The binder covers one face of a β-sheet, along with the loops at its edges, on a DUF3168 domain-containing protein from Cytophagales. The surface mixes hydrophobic side chains with charged and polar ones.

The target sequence, which may be one domain of the protein: MSVEEIIYTVLIENLELKDIFNGNILPLTSKKNILPCMLYQVYQVETNATKTSKSLKDDYILKLHIFSEDYKLMIDSVNIIKELLDFKELTDSEDNIIIDLIRFQSYTDEYEELPELYNRTLQFQFHQIRN

The starting design, a helical minibinder of 88 residues: GPLSLWEQIDLAGRNDKALNIVFAFFYGFKGAGDDPKAGADVLQYSIDASKGLSPDDREIVQRYLKEQGALEFKRIEERRAKKAKKHN

Predicted starting complex, target first:
């Protein structure tokens, strides 16, 4: 299973999040535009530190973009997401640890008056364990 | 694949504000339904919101919004034409 597949599986299998988002947990490239929804995005962080020669693990960023017309729904989902992911190790279907120590880093908020849309983006950092 | 330009906007700038503008644009067009004036208001709002981006990101986003807006207006016109034919 890929890193993205593991993350999606953890999120969609949580019944509270599935209920809140009506199953609309989607990759960043989705044009479905159904509210409320959560878009997930994973990318590798390039390390260009001149003082360090090598990284023993690949560093990744997970962004979860929450879109909602309902501010309370957004806030409630954030708490569930943090409890589900922060300081966790995630496994593939064979119980191999693939994702090491997901850590919540920060969030940003945006609001668009037209169409009255709330957005919160959660950012987590994690490491992929090479097997 | 589709939306490679959208992915380029996000990767190049790491720009959550640009993503929000683009998402709000499509959601707003969905809410505009078959009303071309409401669609035009959404496009103009999104263009104005993009003015807060860096010059390079702004150019990429505005080009994308104008291209996608043209497609959405074409879809509105097609739906309106179908409704007019049903009333004849």

The binder's second helix lies across the sheet, running from target Lys63, past Leu39 and Phe67, to Glu69. Its first helix meets target Leu28, Gln41 and Tyr43, and its third reaches target Glu112 and Leu114. All structures and effects on binding here are computed, not measured, and reflect how a structure prediction model judges the interface. Each round alters the parent, the best design so far, and changes always refer to binder positions.

Round 1 combines L3H and A24L, and the pair underperforms in silico. Position 3 makes no lasting contact with either side chain. Binder Leu24 keeps alanine's contact with target Glu112 and adds Pro115, but binder Asn20 and Tyr45 stop packing against Glu112. The larger residue may crowd its neighbors, though neither change is tested alone.

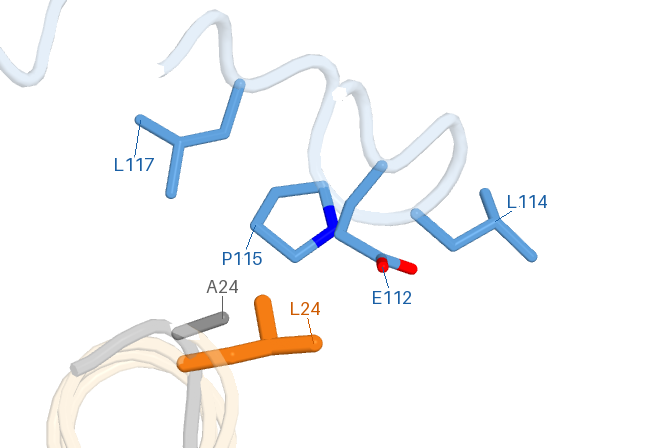
A24L beside target Glu112, Leu114, Pro115 and Leu117, with the old side chain gray, the new one orange and target residues blue. Here and below, any dashes link polar atoms that lie close in one sampled model; only those that persist from model to model count as bonds in the text.

Round 2 makes W6Q and D16G, which together are expected to reduce affinity. In the parent, Trp6 only grazes target Leu28 and Thr29, whereas Asp16 forms a salt bridge with target Lys63 and rests against Thr121. The variant cannot be placed reliably. Losing the charge pair is a plausible cause, and glycine may also loosen the helix.

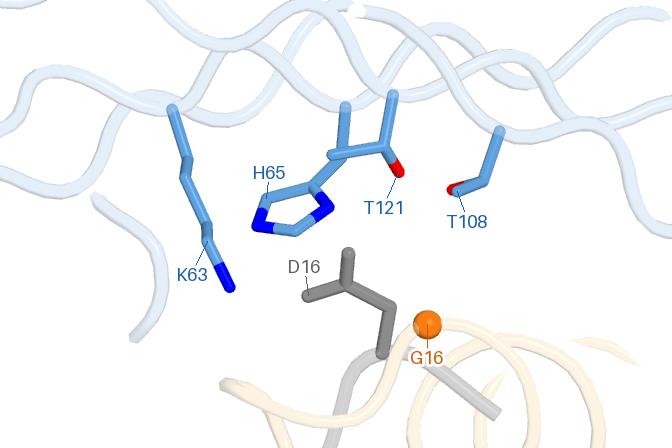
D16G with target Lys63, His65, Thr108 and Thr121.

Round 3 pairs W6D with F26R, and the calculation favors the result. Binder Asp6 has no stable target contact. Where Phe26 only brushes target Asn33, Arg26 lies against it and hydrogen-bonds to both Asn33 and the Ser30 backbone. A long hydrogen-bond donor seems to suit this polar loop, although the credit cannot be divided. Both changes carry forward.

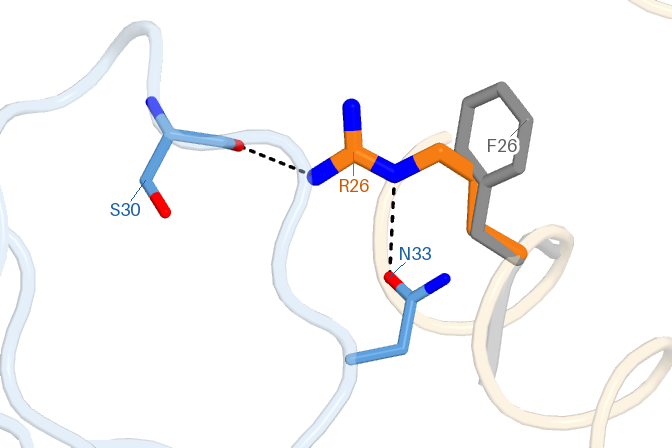
F26R beside target Ser30 and Asn33.

In round 4, I9N underperforms the new parent in silico. Binder Ile9 has no consistent target contact, and Asn9 only skims target Leu28 and Gln41, so the contacts do not explain the result.

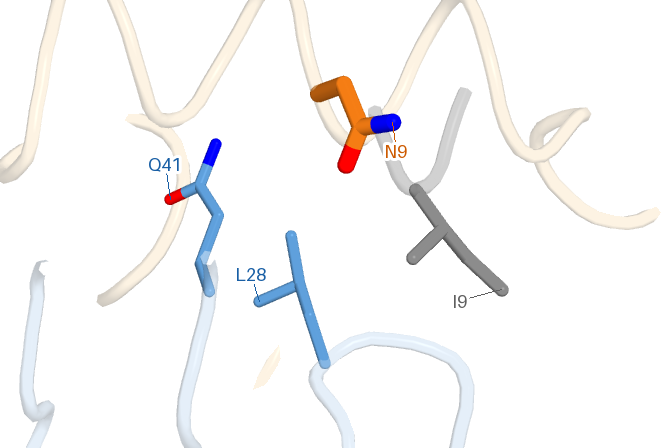
I9N near target Leu28 and Gln41, with the parent laid onto the variant's pose.

Round 5 introduces F23D, which the calculation strongly disfavors. Binder Phe23 sits on a hydrophobic patch formed by target Leu35, Cys37, Leu39, Phe67 and Leu117, and the Asp23 variant has no dependable pose. A short carboxylate probably gives up that packing while burying a charge.

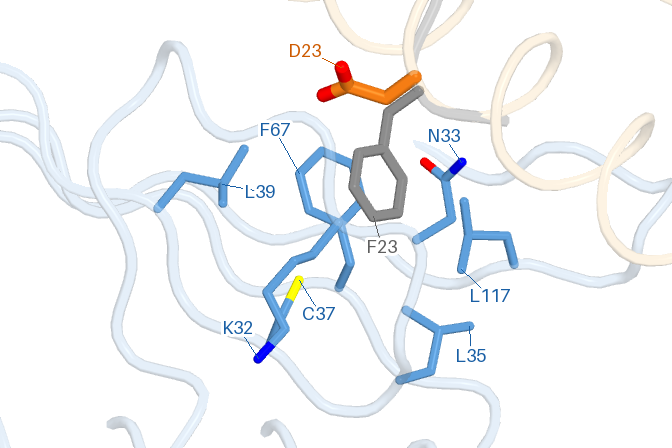
F23D laid onto the parent's pose, among target Leu35, Cys37, Leu39, Phe67 and Leu117.

Round 6, Y45I, leaves predicted affinity about level. Binder Tyr45 lies along target residues 112 to 114, hydrogen-bonding to Glu112 and the Glu113 backbone, while Ile45 scarcely reaches Leu114. Binder Val42 also loses Leu114, and binder Asp10 gains a hydrogen bond to target Gln41. Either that gain compensates or the tyrosine's contacts are worth less than they appear. The parent keeps Tyr45.

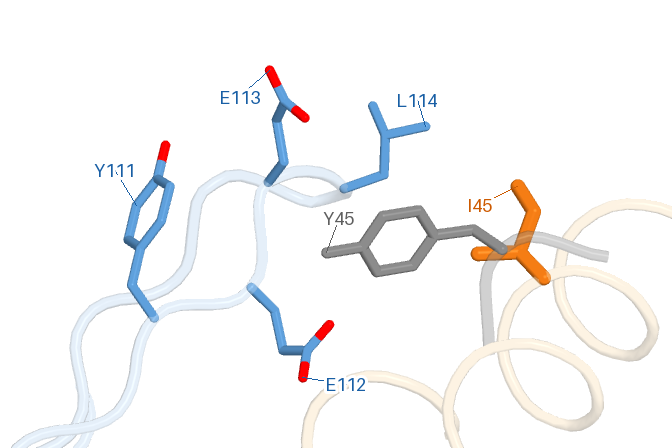
Y45I beside target Tyr111, Glu112, Glu113 and Leu114.

In round 7, F23R is expected to reduce affinity sharply. Phenylalanine's packing on the hydrophobic patch gives way to a complex too uncertain to interpret. Arginine has ample length, so the likely problem is its charged tip among nonpolar side chains.

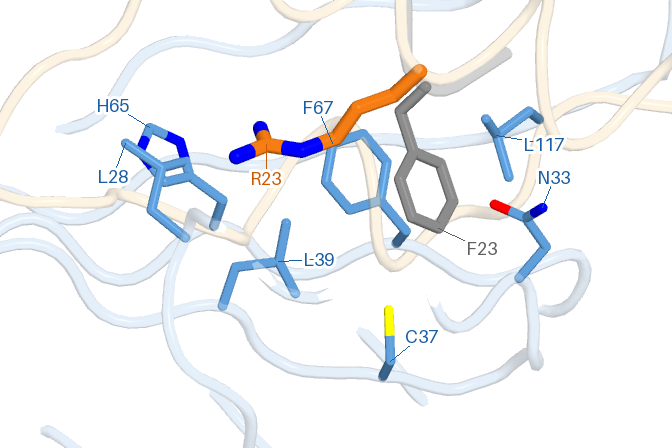
F23R laid onto the parent's pose, near target Cys37, Leu39, Phe67 and Leu117.

Round 8 makes R26Y, and the calculation disfavors it. Binder Tyr26 still rests against target Asn33 but lacks arginine's hydrogen bonds to that residue and the Ser30 backbone. New salt bridges from binder Lys17 to target Glu110 and Glu112 do not make up the difference. In this parent, the loop appears to reward polar bonding over ring contact alone.

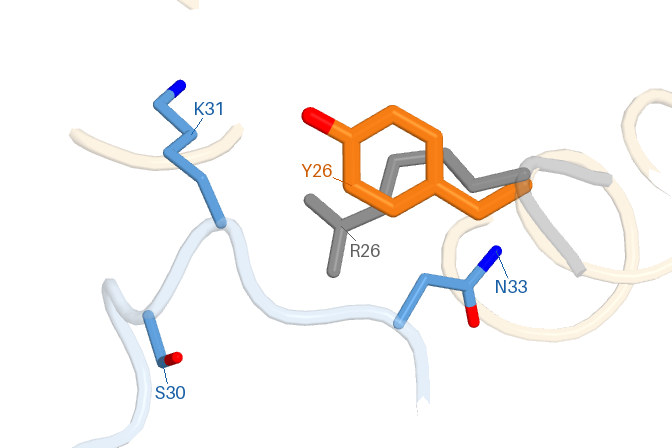
R26Y with target Ser30, Lys31 and Asn33.

Round 9 combines D16P and K17D and underperforms by a wide margin in silico. The parent's Asp16 pairs with target Lys63, and its Lys17 lies against target Glu110; no reliable arrangement emerges for the variant. Proline removes the charge pair, and Asp17 would bring like charges together. Either could be responsible.

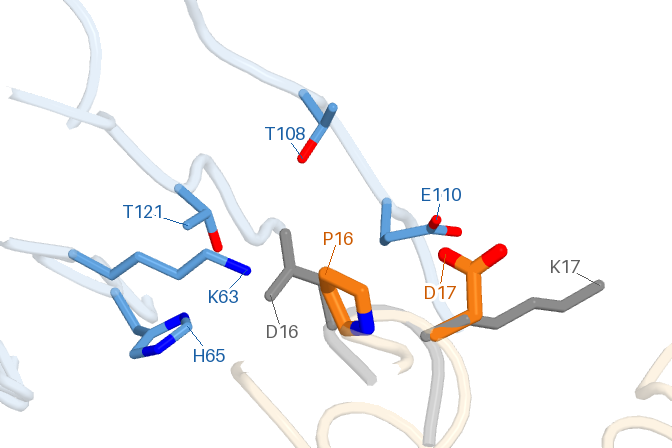
D16P and K17D laid onto the parent's pose, near target Lys63, Glu110 and Thr121.

Round 10 brings L19K and I21T, a pair expected to reduce affinity. Binder Leu19 contacts target Leu28 and His65, but Lys19 keeps only Leu28, and binder Arg26 loses its hydrogen bond to target Asn33. Position 21 just grazes target Glu112 before and after, which makes position 19 the likelier cause.

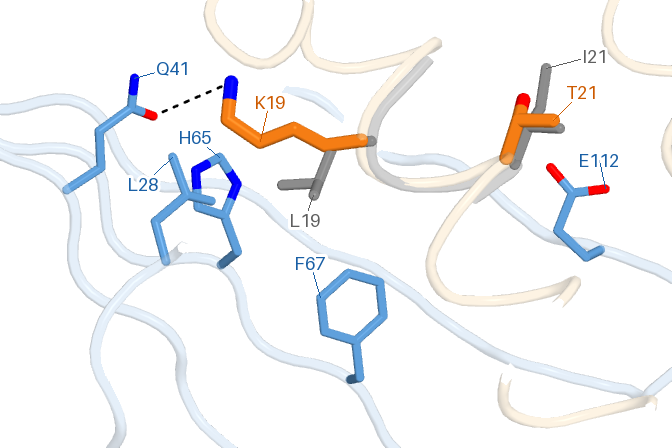
L19K and I21T with target Leu28, His65, Phe67 and Glu112.

In round 11, D16K is heavily disfavored by the calculation. The salt bridge to target Lys63 is no longer possible, and the model cannot settle on a pose. Repulsion between the lysines is a reasonable inference. Every variant lacking binder Asp16 has fallen behind, and this one isolates the position.

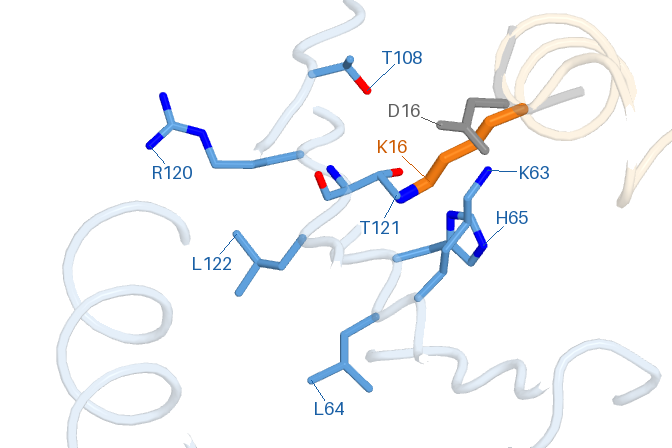
D16K laid onto the parent's pose, near target Lys63, His65 and Thr121.

Round 12 introduces G13Y, which is expected to enhance affinity greatly. Binder Gly13 hardly reaches target Leu28 and Gln41, whereas Tyr13 packs against Leu28, probably covering nonpolar surface that glycine leaves open. The gain comes even though binder Arg26 loses its hydrogen bond to target Asn33 and sits near the like charge of target Lys31. This variant becomes the parent.

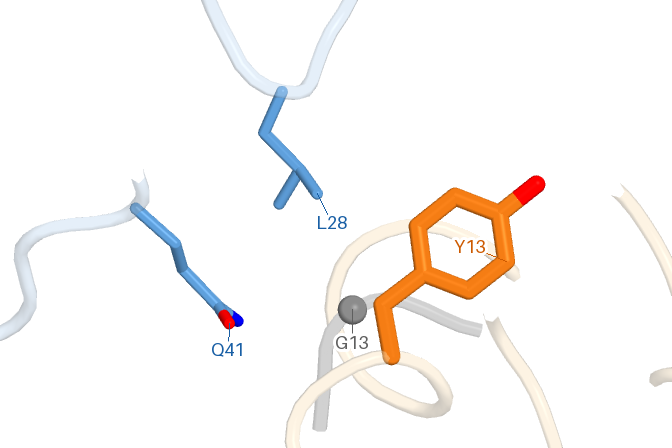
G13Y beside target Leu28 and Gln41.

Round 13, Y13R, underperforms in silico. Binder Arg13 leaves target Leu28 for Tyr43, and its backbone hydrogen-bonds to target Lys63. Binder Arg14 loses those same interactions, while binder Ala12 takes up contact with Leu28. The first helix seems to shift, with alanine a poor substitute for the aromatic ring.

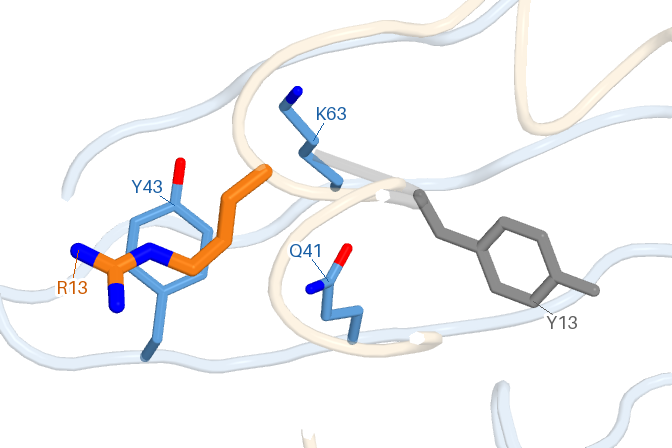
Y13R near target Gln41, Tyr43 and Lys63, with the parent laid onto the variant's pose.

Round 14 makes L19K alone, and a large reduction in affinity is predicted. Binder Leu19 now contacts target Phe67 as well as Leu28 and His65, and the lysine variant yields no trustworthy pose. As in round 10, a charge seems ill suited to this largely nonpolar site. The penalty is larger here, but both the parent and position 21 differ.

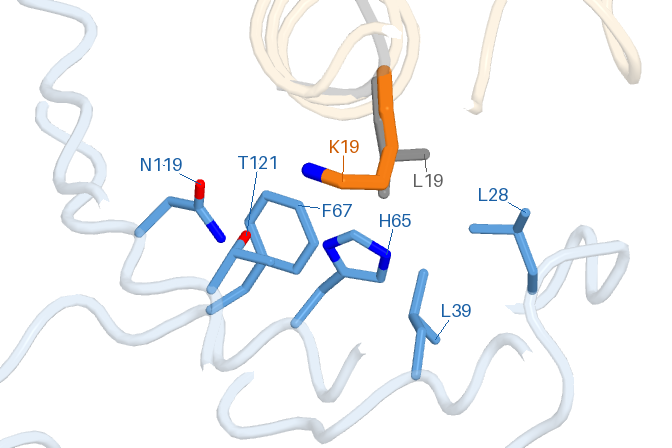
L19K among target Leu28, Leu39, His65 and Phe67.

In round 15, G31K outperforms the parent in silico. Binder Gly31 makes no persistent contact, but lysine there forms a salt bridge with target Glu69 and a hydrogen bond to the Pro115 backbone. Its reach and charge appear to anchor the far end of the second helix. The change is kept.

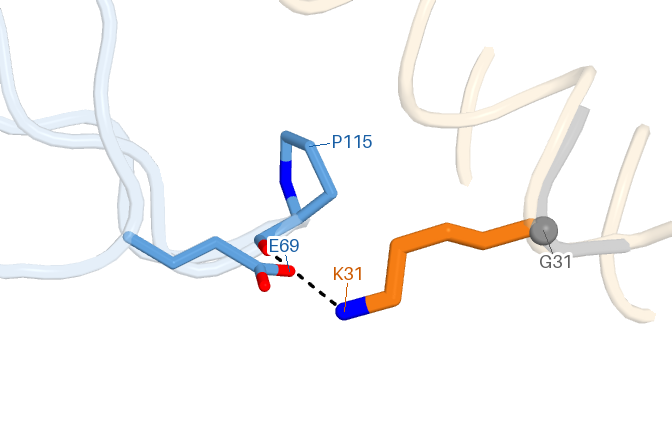
G31K beside target Glu69 and Pro115.

Round 16 makes F23N, which the calculation strongly disfavors. Of the hydrophobic patch under binder Phe23, Asn23 retains only target Phe67. Binder Tyr27 also loses target Pro115, and the backbone of binder Tyr13 loses a hydrogen bond to target Gln41. Since asparagine is neutral, lost hydrophobic bulk is the simplest explanation for all the replacements at position 23.

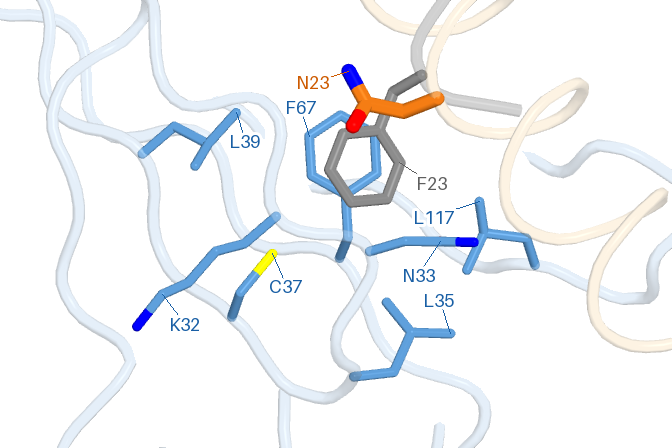
F23N among target Leu35, Cys37, Leu39, Phe67 and Leu117.

The best design of the series is the round 15 variant, carrying W6D, G13Y, F26R and G31K. It far outperforms the start in silico, and its interface is predicted with confidence.

Its sequence: GPLSLDEQIDLAYRNDKALNIVFAFRYGFKKAGDDPKAGADVLQYSIDASKGLSPDDREIVQRYLKEQGALEFKRIEERRAKKAKKHN

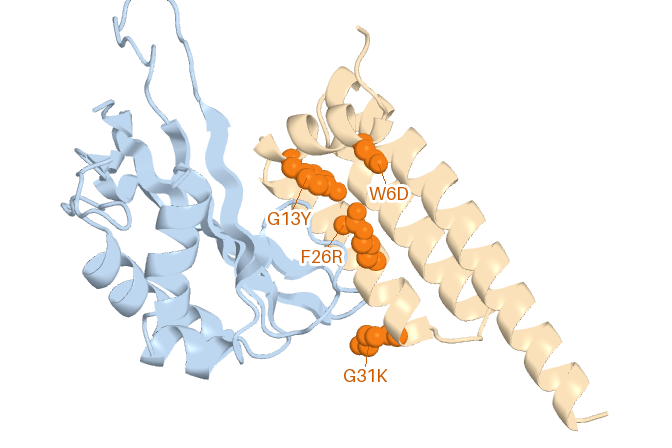
The final complex, with the target pale blue, the binder pale orange and side chains that differ from the start as orange spheres.

The predictions favor a binder whose second helix is hydrophobic at the center of its contact face and matches the target's charges at both ends. Binder Phe23 covers the patch around target Leu39 and Phe67, with binder Leu19 alongside, and Tyr13 on the first helix adds a ring against target Leu28. At the ends, the calculations prefer aspartate at binder position 16, facing target Lys63, and lysine at position 31, facing target Glu69. Arginine is preferred to tyrosine at position 26, though its hydrogen bonds do not persist in the final model, and position 45 tolerates isoleucine.

The same predictions argue against polar or charged residues at binder position 23, lysine at 19, glycine or arginine at 13, asparagine at 9, and removing or reversing the negative charge at 16.